Design review of a minibinder against a phi13 family phage major tail protein

The starting design is a 63-residue minibinder that lays a strand and a helix against the target, a phi13 family phage major tail protein from Atopobiaceae. Every structure and outcome here is a computed prediction, not a lab measurement.

Target sequence: MAAEQKVRFGLSKLHFAELTADGKAAKPWPNIGAKSVSVSNGSSSSMSIPADNNPNFFTKSGGASGKEYEFEATRFVRDFYTKILGQTKDATTGALVESVDDVAKQFAVGFEISGDLGGYRVWVLNCAATGVPTYSANTNTEGSLSESSEKLSVKASSIKCKDGKERTVVTFEPGDAGYATAFDAVPFLAAAA

Starting design: HRTLLYRLRTPYGWIPAILEVDDDDDDDDDEEEEEEFMEFVMEFYLLFFPRVRREGLQKIEVQ

The two are predicted to dock like this:
């Protein structure tokens, strides 16, 4: 079994915003109960195609990101399942219905990573879920459930922002002009109608 | 499976992080391994915190 390493950060203020096919972002909405984000190096996806004049021309191909993120929360809210995963609410019972016909959207993920003097507000601009959230149960030493959570794996890609520049992650520090309003809109992306 | 604790000094305080190492049962406190873990953790801090320095990264020792 190959060894894997990943780094986990505690986070708060988890937000999601669905993206349209042309990269416009909806108004962000919160997912209460956020716990952590873990990051690992994803599988290598580099593609090397030597060009006649420049053998290094195609060695860098897997995109600027390629990172996989795993978000953990006590649960993912109903809006995540309907707005991102495309699940439908049954009109009669109110139940969420998972179907093979569901069409998931790409989305932005916002969150805060706090230090002891202030927090950093982060957006990973263009994510795709690699599956539905999965349940994780924990038991304490007494054998009772003391904590439960759900984990969501996503793969990040770069996205062309409204100013023409490609970005993957945007971070606001407490002193930045955009800090106080960081979760009001997805930065650098146009607003969806 | 090992869990190692780190923190990084920033202008806005210390940011903790956890390194999870999945399948390393030979725990020789090798200086080379320690440097590799520090470099690995720092790469992930740099994903979110662009104005930080490697000198601010510390392993948290539980004694």
């Amino acid at each position: 079994m190959a060894a894997e390493q990943k780094v986990r950060f505690g986070l708060s203020k988890l937000h999601f915003a669905e993206l349209t096919a042309d990269g416009k972002a909806a108004k962000p909405w919160p997912n209460i109960g956020a716990k952590s984000v873990s990051v690992s190096n994803g599988s290598s996806s580099s593609m090397s195609i030597p060009a006649d004049n420049n053998p290094n021309f195609f060695t860098k191909s897997g995109g600027a990101s390629g990172k996989e993120y795993e978000f953990e929360a006590t649960r993912f809210v109903r809006d995540f399942y309907t707005k991102i995963l495309g699940q439908t609410k049954d009109a009669t019972t109110g139940a969420l219905v998972e179907s093979v016909d569901d069409v998931a959207k790409q989305f932005a993920v916002g969150f805060e990573i706090s230090g002891d003097l202030g927090g950093y507000r982060v957006w990973v601009l263009n994510c795709a879920a690699t599956g539905v959230p999965t349940y994780s149960a924990n038991t304490n030493t007494e054998g009772s459930l003391s904590e439960s959570s759900e984990k969501l794996s996503v793969k990040a890609s770069s996205i062309k922002c409204k100013d023409g520049k490609e970005r993957t992650v945007v971070t606001f520090e407490p002193g930045d002009a955009g800090y106080a309003t960081a979760f009001d809109a997805v930065p650098f992306l146009a607003a969806a109608a | 499976h090992r869990t190692l604790l780190y923190r990084l000094r920033t202008p806005y305080g210390w940011i903790p992080a956890i390194l999870e190492v999945d399948d390393d049962d030979d725990d020789d406190d090798d200086e080379e391994e320690e440097e590799e873990f520090m470099e690995f953790v720092m790469e992930f801090y740099l994903l979110f915190f662009p104005r930080v320095r490697r000198e601010g990264l510390q392993k948290i020792e539980v004694q």

Target residues are marked as such; all others are the binder's. The strand pairs backbones with target R8 and K6 through I18 and E20. The helix sets F40, F44 and F48 along a hydrophobic surface that includes target V7, F9 and I113. A loop carrying T10 and Y12 covers target Y120, and R51 forms salt bridges with target E173 and D176.

Trial 1 is T10A+L19V. T10 hydrogen bonds to target Y120, and L19 grazes target Q5, K6 and V7. Predicted binding goes down sharply. V19 meets target V7, but A10 cannot keep the hydrogen bond, and Y12 loses its backbone bond to target G118. A looser loop may contribute.

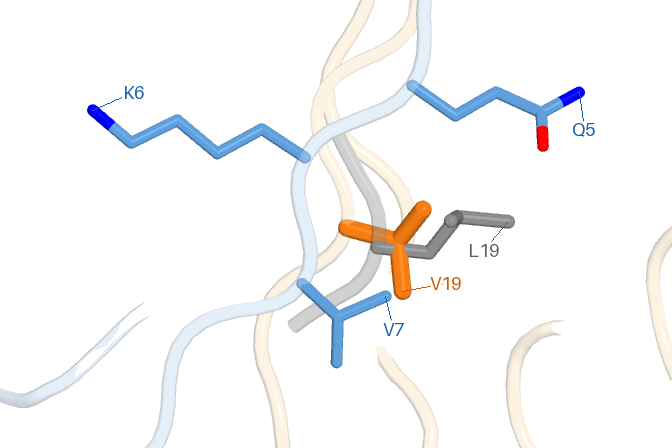
L19V beside target Q5, K6 and V7, with the old side chain gray, the new one orange and target residues blue. Here and below, any dashes link polar atoms that lie close in one sampled model; the discussion ignores those that don't recur across predictions.

Trial 2 is P11E+I18V+Y45W. P11 brushes target Y120, I18 rests on target R8, and Y45 on target F9. Judged against the starting design, the set confers greatly diminished predicted binding. W45 keeps its contact, but V18 retains only the backbone bond and E11 approaches target E173. Lost packing and charge repulsion are both plausible causes.

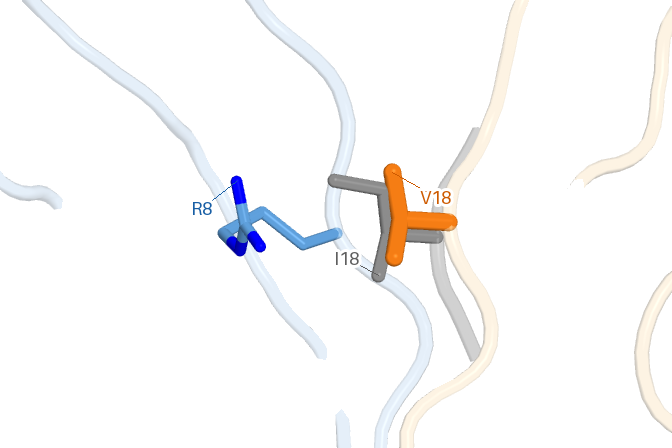
I18V beside target R8.

Trial 3, E20Y+Y45L, replaces a salt bridge partner of target R8 and a ring lying on target F9. The prediction flags an affinity loss. Y20 hydrogen bonds to target R8 and L45 still reaches target F9, but Y12 loses its backbone bonds to target L117 and G118, which may be the cost.

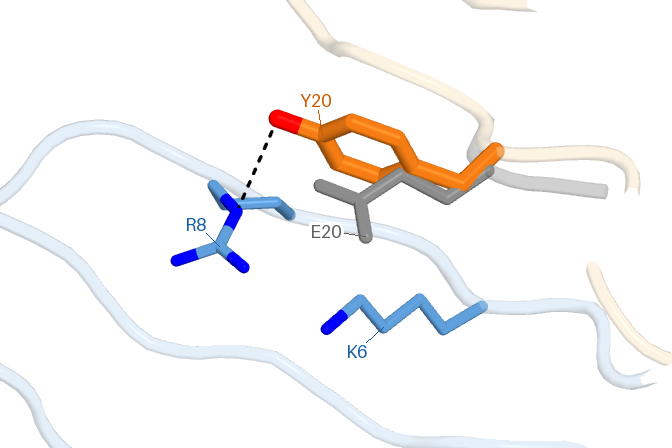
E20Y beside target K6 and R8.

Trial 4, A17L+I18L, changes strand residues touching target F9 and R8, respectively. Modelled binding strength is far lower than for the starting design. L17 additionally reaches target V7, while L18 loses side-chain contact with target R8. As in trial 2, isoleucine's shape may suit that spot better.

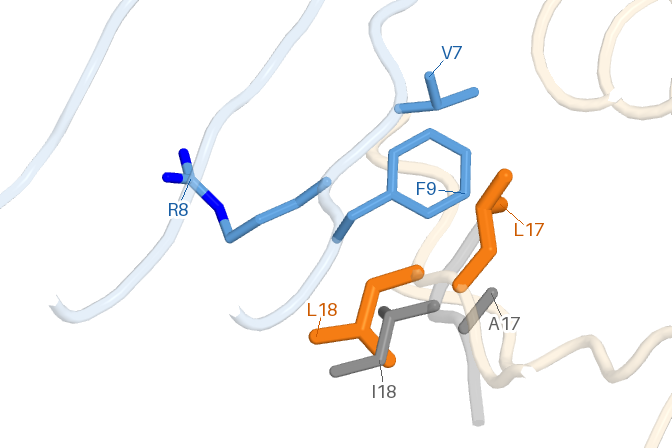
A17L+I18L with target V7, R8 and F9.

Trial 5, L19I+V41K, alters two residues at the fringe of target V7. With these replacements, the complex is predicted to form much less readily. No reliable pose emerges, so contacts cannot explain this, though lysine's charge may be costly near a hydrophobic surface.

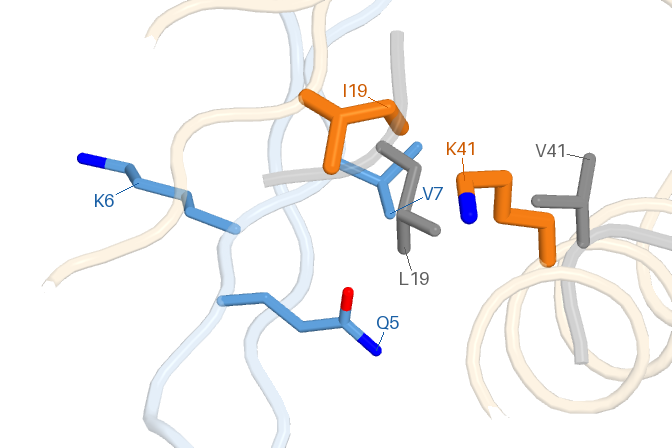
L19I+V41K with target Q5, K6 and V7.

Trial 6 is I15Y+A17V+D23N, at residues touching target Y120, F9 and A3, respectively. With all three present, the binder's grip is expected to stay about the same. Y15 spreads over target I113 to G115 and bonds to the backbone of target G118, and V17 adds target V7 and R8. N23 and T10 disengage, so gains and losses may cancel. The starting design is kept.

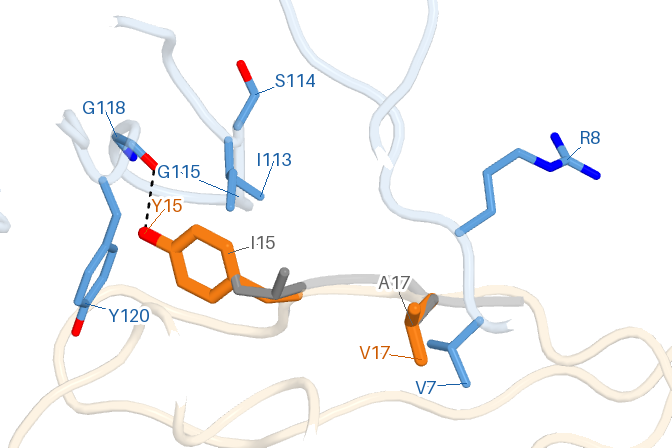
I15Y+A17V with target V7, R8, I113, G118 and Y120.

Trial 7 is A17T+L19D. A17 sits on target F9, and L19 skims target Q5 to V7. Computed binding drops steeply, and the binder cannot be placed with confidence. Polar side chains, especially a charged one, probably suit this hydrophobic stretch poorly.

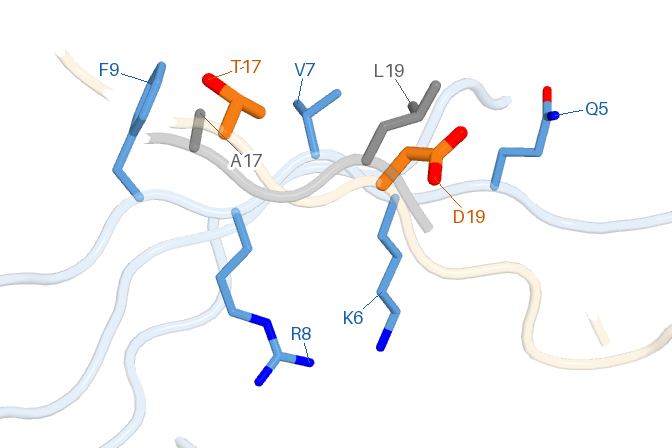
A17T+L19D along target Q5 to F9.

Trial 8 is T10F+F40Y+R51N. T10 bonds to target Y120, F40 covers target Q5 and V7, and R51 pairs with target E173 and D176. Against the starting design, the set confers weaker predicted binding. Y40 gains a bond to the backbone of target Q5, but F10 loses its predecessor's hydrogen bond, N51 loses the salt bridges, and Y12 loses its backbone bonds. These losses likely outweigh the gain.

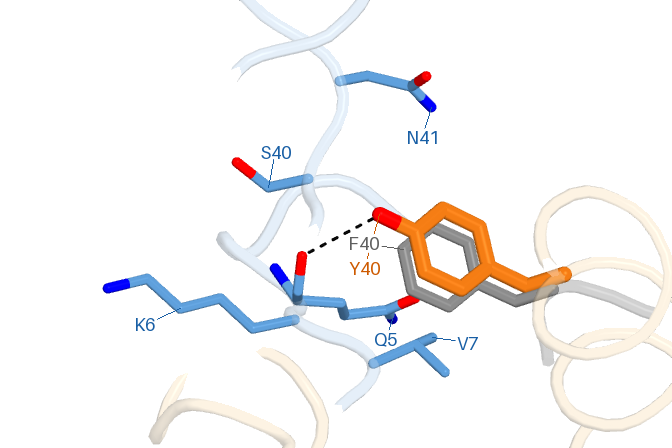
F40Y with target Q5, K6, V7, S40 and N41.

Trial 9 is Y12L+E20P+E36R. The Y12 ring touches target Y120, E173 and P174, E20 bonds to target K6 and R8, and E36 has no lasting contact. The prediction flags an affinity gain, making this the best design so far. L12 settles against target G118 to Y120 and P174, I15 adds target S114, and V41 meets target V7. P20 gives up the glutamate's bonds, and R36 stays uninvolved. A closer loop fit may outweigh weaker strand pairing, though no replacement is isolated.

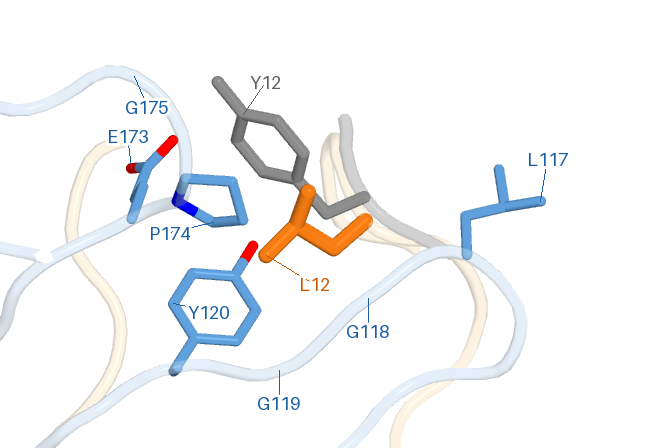
Y12L with target L117 to Y120, E173 and P174.

Trial 10 adds I15L+V41A+F49W to that design. I15 and F49 both touch target I113 and Y120, and V41 touches target V7. Predicted binding strength is far lower than for the best design so far. Without a dependable pose, the cause stays open.

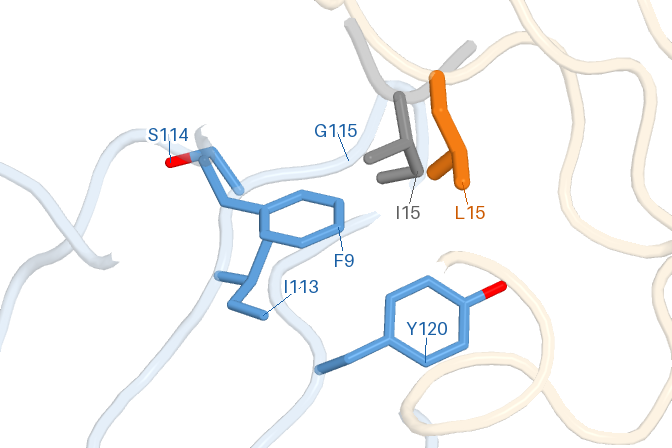
I15L with target F9, I113, S114, G115 and Y120.

Trial 11 is F49W+R51H. F49 lies against target F9, I113 and Y120, and R51 pairs with target E173. The complex is expected to form less readily. W49 keeps the same partners while H51 has none, which points to the lost salt bridge, although tryptophan's bulk may also matter.

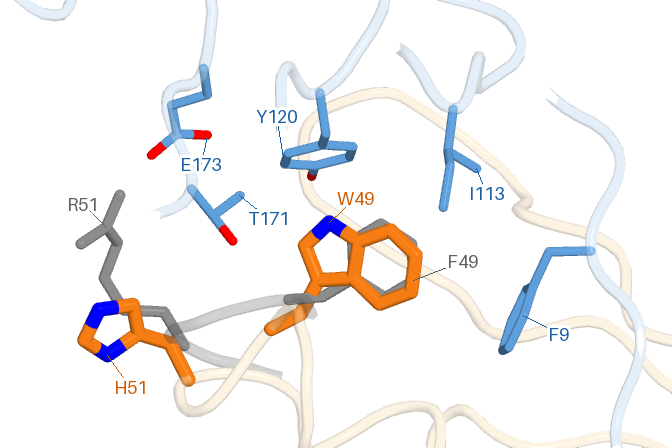
F49W+R51H with target F9, I113, Y120, T171 and E173.

Trial 12 is L12F+L47I. L12 lies along target G118 to Y120, and L47 touches target K67, Y69 and V169. With this pair present, the binder's hold is predicted to loosen. F12 reverts to the original tyrosine's contacts, and I47 keeps only target K67. Leucine may fit either site more closely.

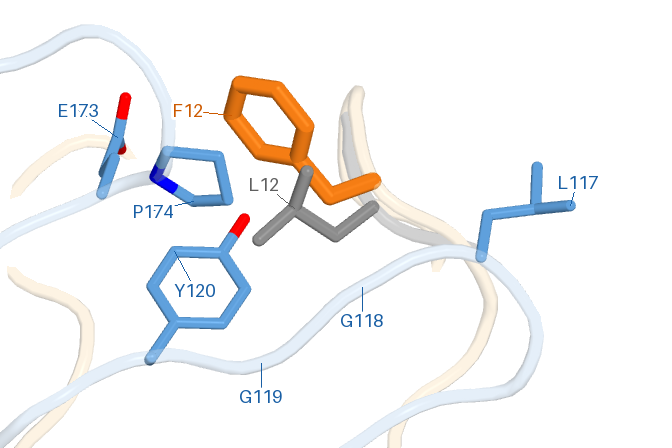
L12F with target L117 to Y120, E173 and P174.

Trial 13 is W14Y+A17G. W14 grazes target S114 to D116, and A17 rests on target F9. Modelled binding goes down by a wide margin. Y14 remains peripheral, while G17 has little contact left. Glycine probably removes useful packing and makes the strand more flexible.

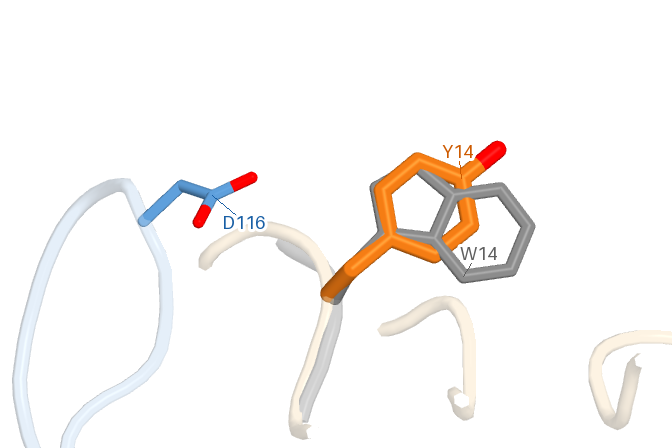
W14Y beside target D116.

Trial 14 is P20E+L47N. P20 only brushes target K6 and R8, while L47 touches target K67, Y69 and V169. Judged against the best design so far, the pair confers diminished predicted binding. E20 recovers its backbone bond and salt bridge. N47 hydrogen bonds to target Y69 but leaves target V169, so lost hydrophobic contact seems the likelier cause.

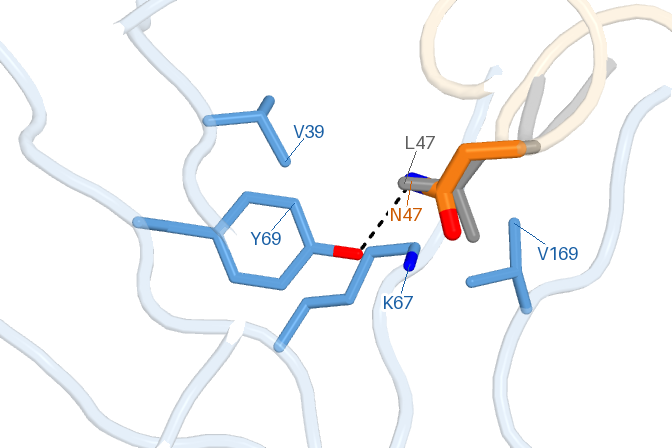
L47N with target V39, K67, Y69 and V169.

Trial 15 is I15N+F40H. I15 covers target I113, S114 and Y120, and F40 covers target Q5 and V7. The prediction flags a large affinity loss. H40 bonds to the backbone of target Q5, but neither new residue keeps the old packing, which a polar bond apparently cannot replace.

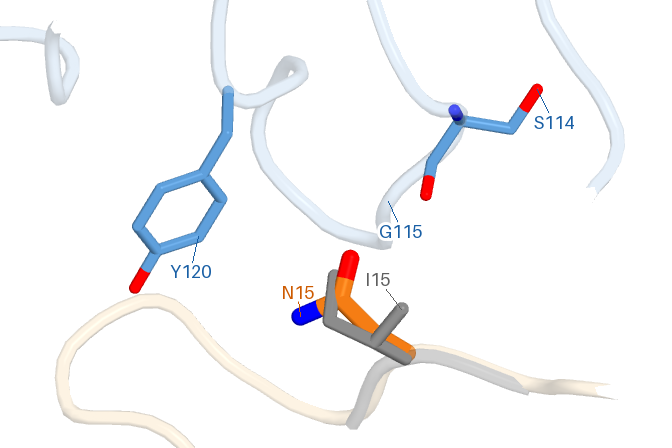
I15N with target S114, G115 and Y120, the old binder laid onto the new pose.

Trial 16 is D27E+F44M. D27 has no lasting contact, and F44 touches target V7, F9, V39, S40 and K67. Computed binding strength is higher than for the best design so far, and both replacements carry forward. E27 stays uninvolved, and M44 touches just target V7 and V39. The reduced contact does not explain the gain, though flexible methionine may fit with less strain.

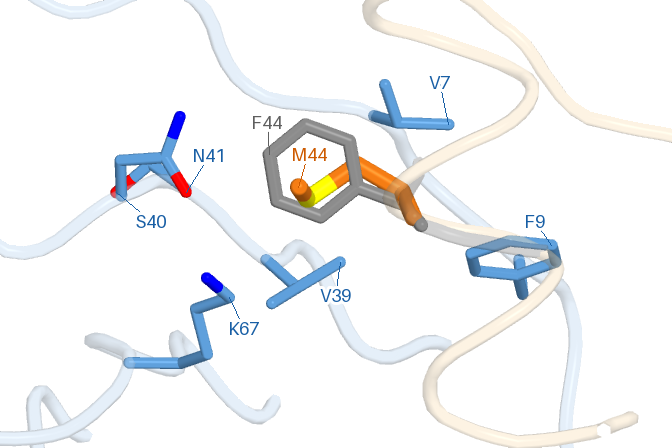
F44M with target V7, F9, V39, S40, N41 and K67.

Trial 17 is L12M+F48H+R51D. L12 lies along target G118 to Y120, F48 sits among target F9, Y69, F111, I113 and V122, and R51 pairs with target E173 and D176. The complex is predicted to form far less readily, with no trustworthy pose. Histidine is probably too polar for that pocket, and aspartate would face like charges.

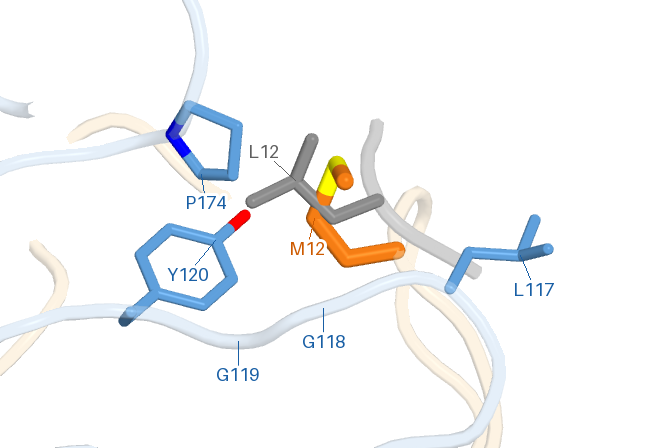
L12M with target L117 to Y120 and P174.

Trial 18 is L12M+P20E. L12 makes backbone bonds to target D116 and L117, and P20 grazes target K6. With both present, the binder's hold is expected to tighten, and the pair is kept. M12 adds a backbone bond to target G118. E20 bonds to the backbone of target K6 and forms salt bridges with target K6 and R8, while D22 pairs again with target E4. Both replacements may help, which suggests that F48H or R51D drives the loss in trial 17.

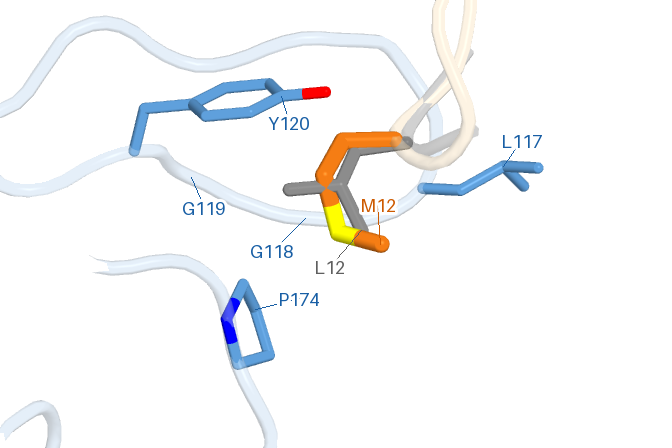
L12M beside target L117, G118, G119, Y120 and P174.

The best design overall comes from trial 18 and differs from the start by Y12M+D27E+E36R+F44M. Its interface is modelled with confidence, and its predicted binding is far better than the starting design's.

Final design: HRTLLYRLRTPMGWIPAILEVDDDDDEDDDEEEEERFMEFVMEMYLLFFPRVRREGLQKIEVQ

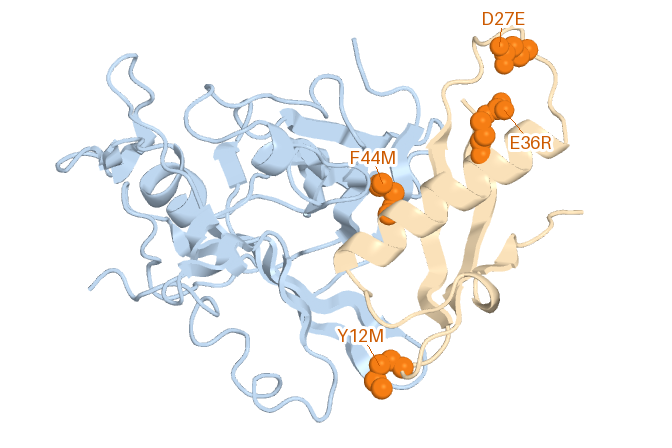
The final complex, with the target pale blue, the binder pale orange and side chains that differ from the start as orange spheres.

The predictions favor a strand paired with target E4, K6 and R8, carrying small A17, branched I18, hydrophobic L19 and acidic E20. Around target Y120, they favor hydrogen-bonding T10, leucine or methionine at position 12, and a substantial hydrophobic side chain at 15. Along the helix and just beyond, they favor aromatic F40, flexible M44, L47 against target K67, F48 in the hydrophobic pocket with F49 beside it, and positive R51 facing target E173. Positions 27 and 36 show no direct role.

Because the replacements come in groups, these preferences are inferences. The predictions generally disfavor polar residues on the hydrophobic face, glycine in the strand, acidic residues near target E173, and trading hydrophobic contact for a hydrogen bond.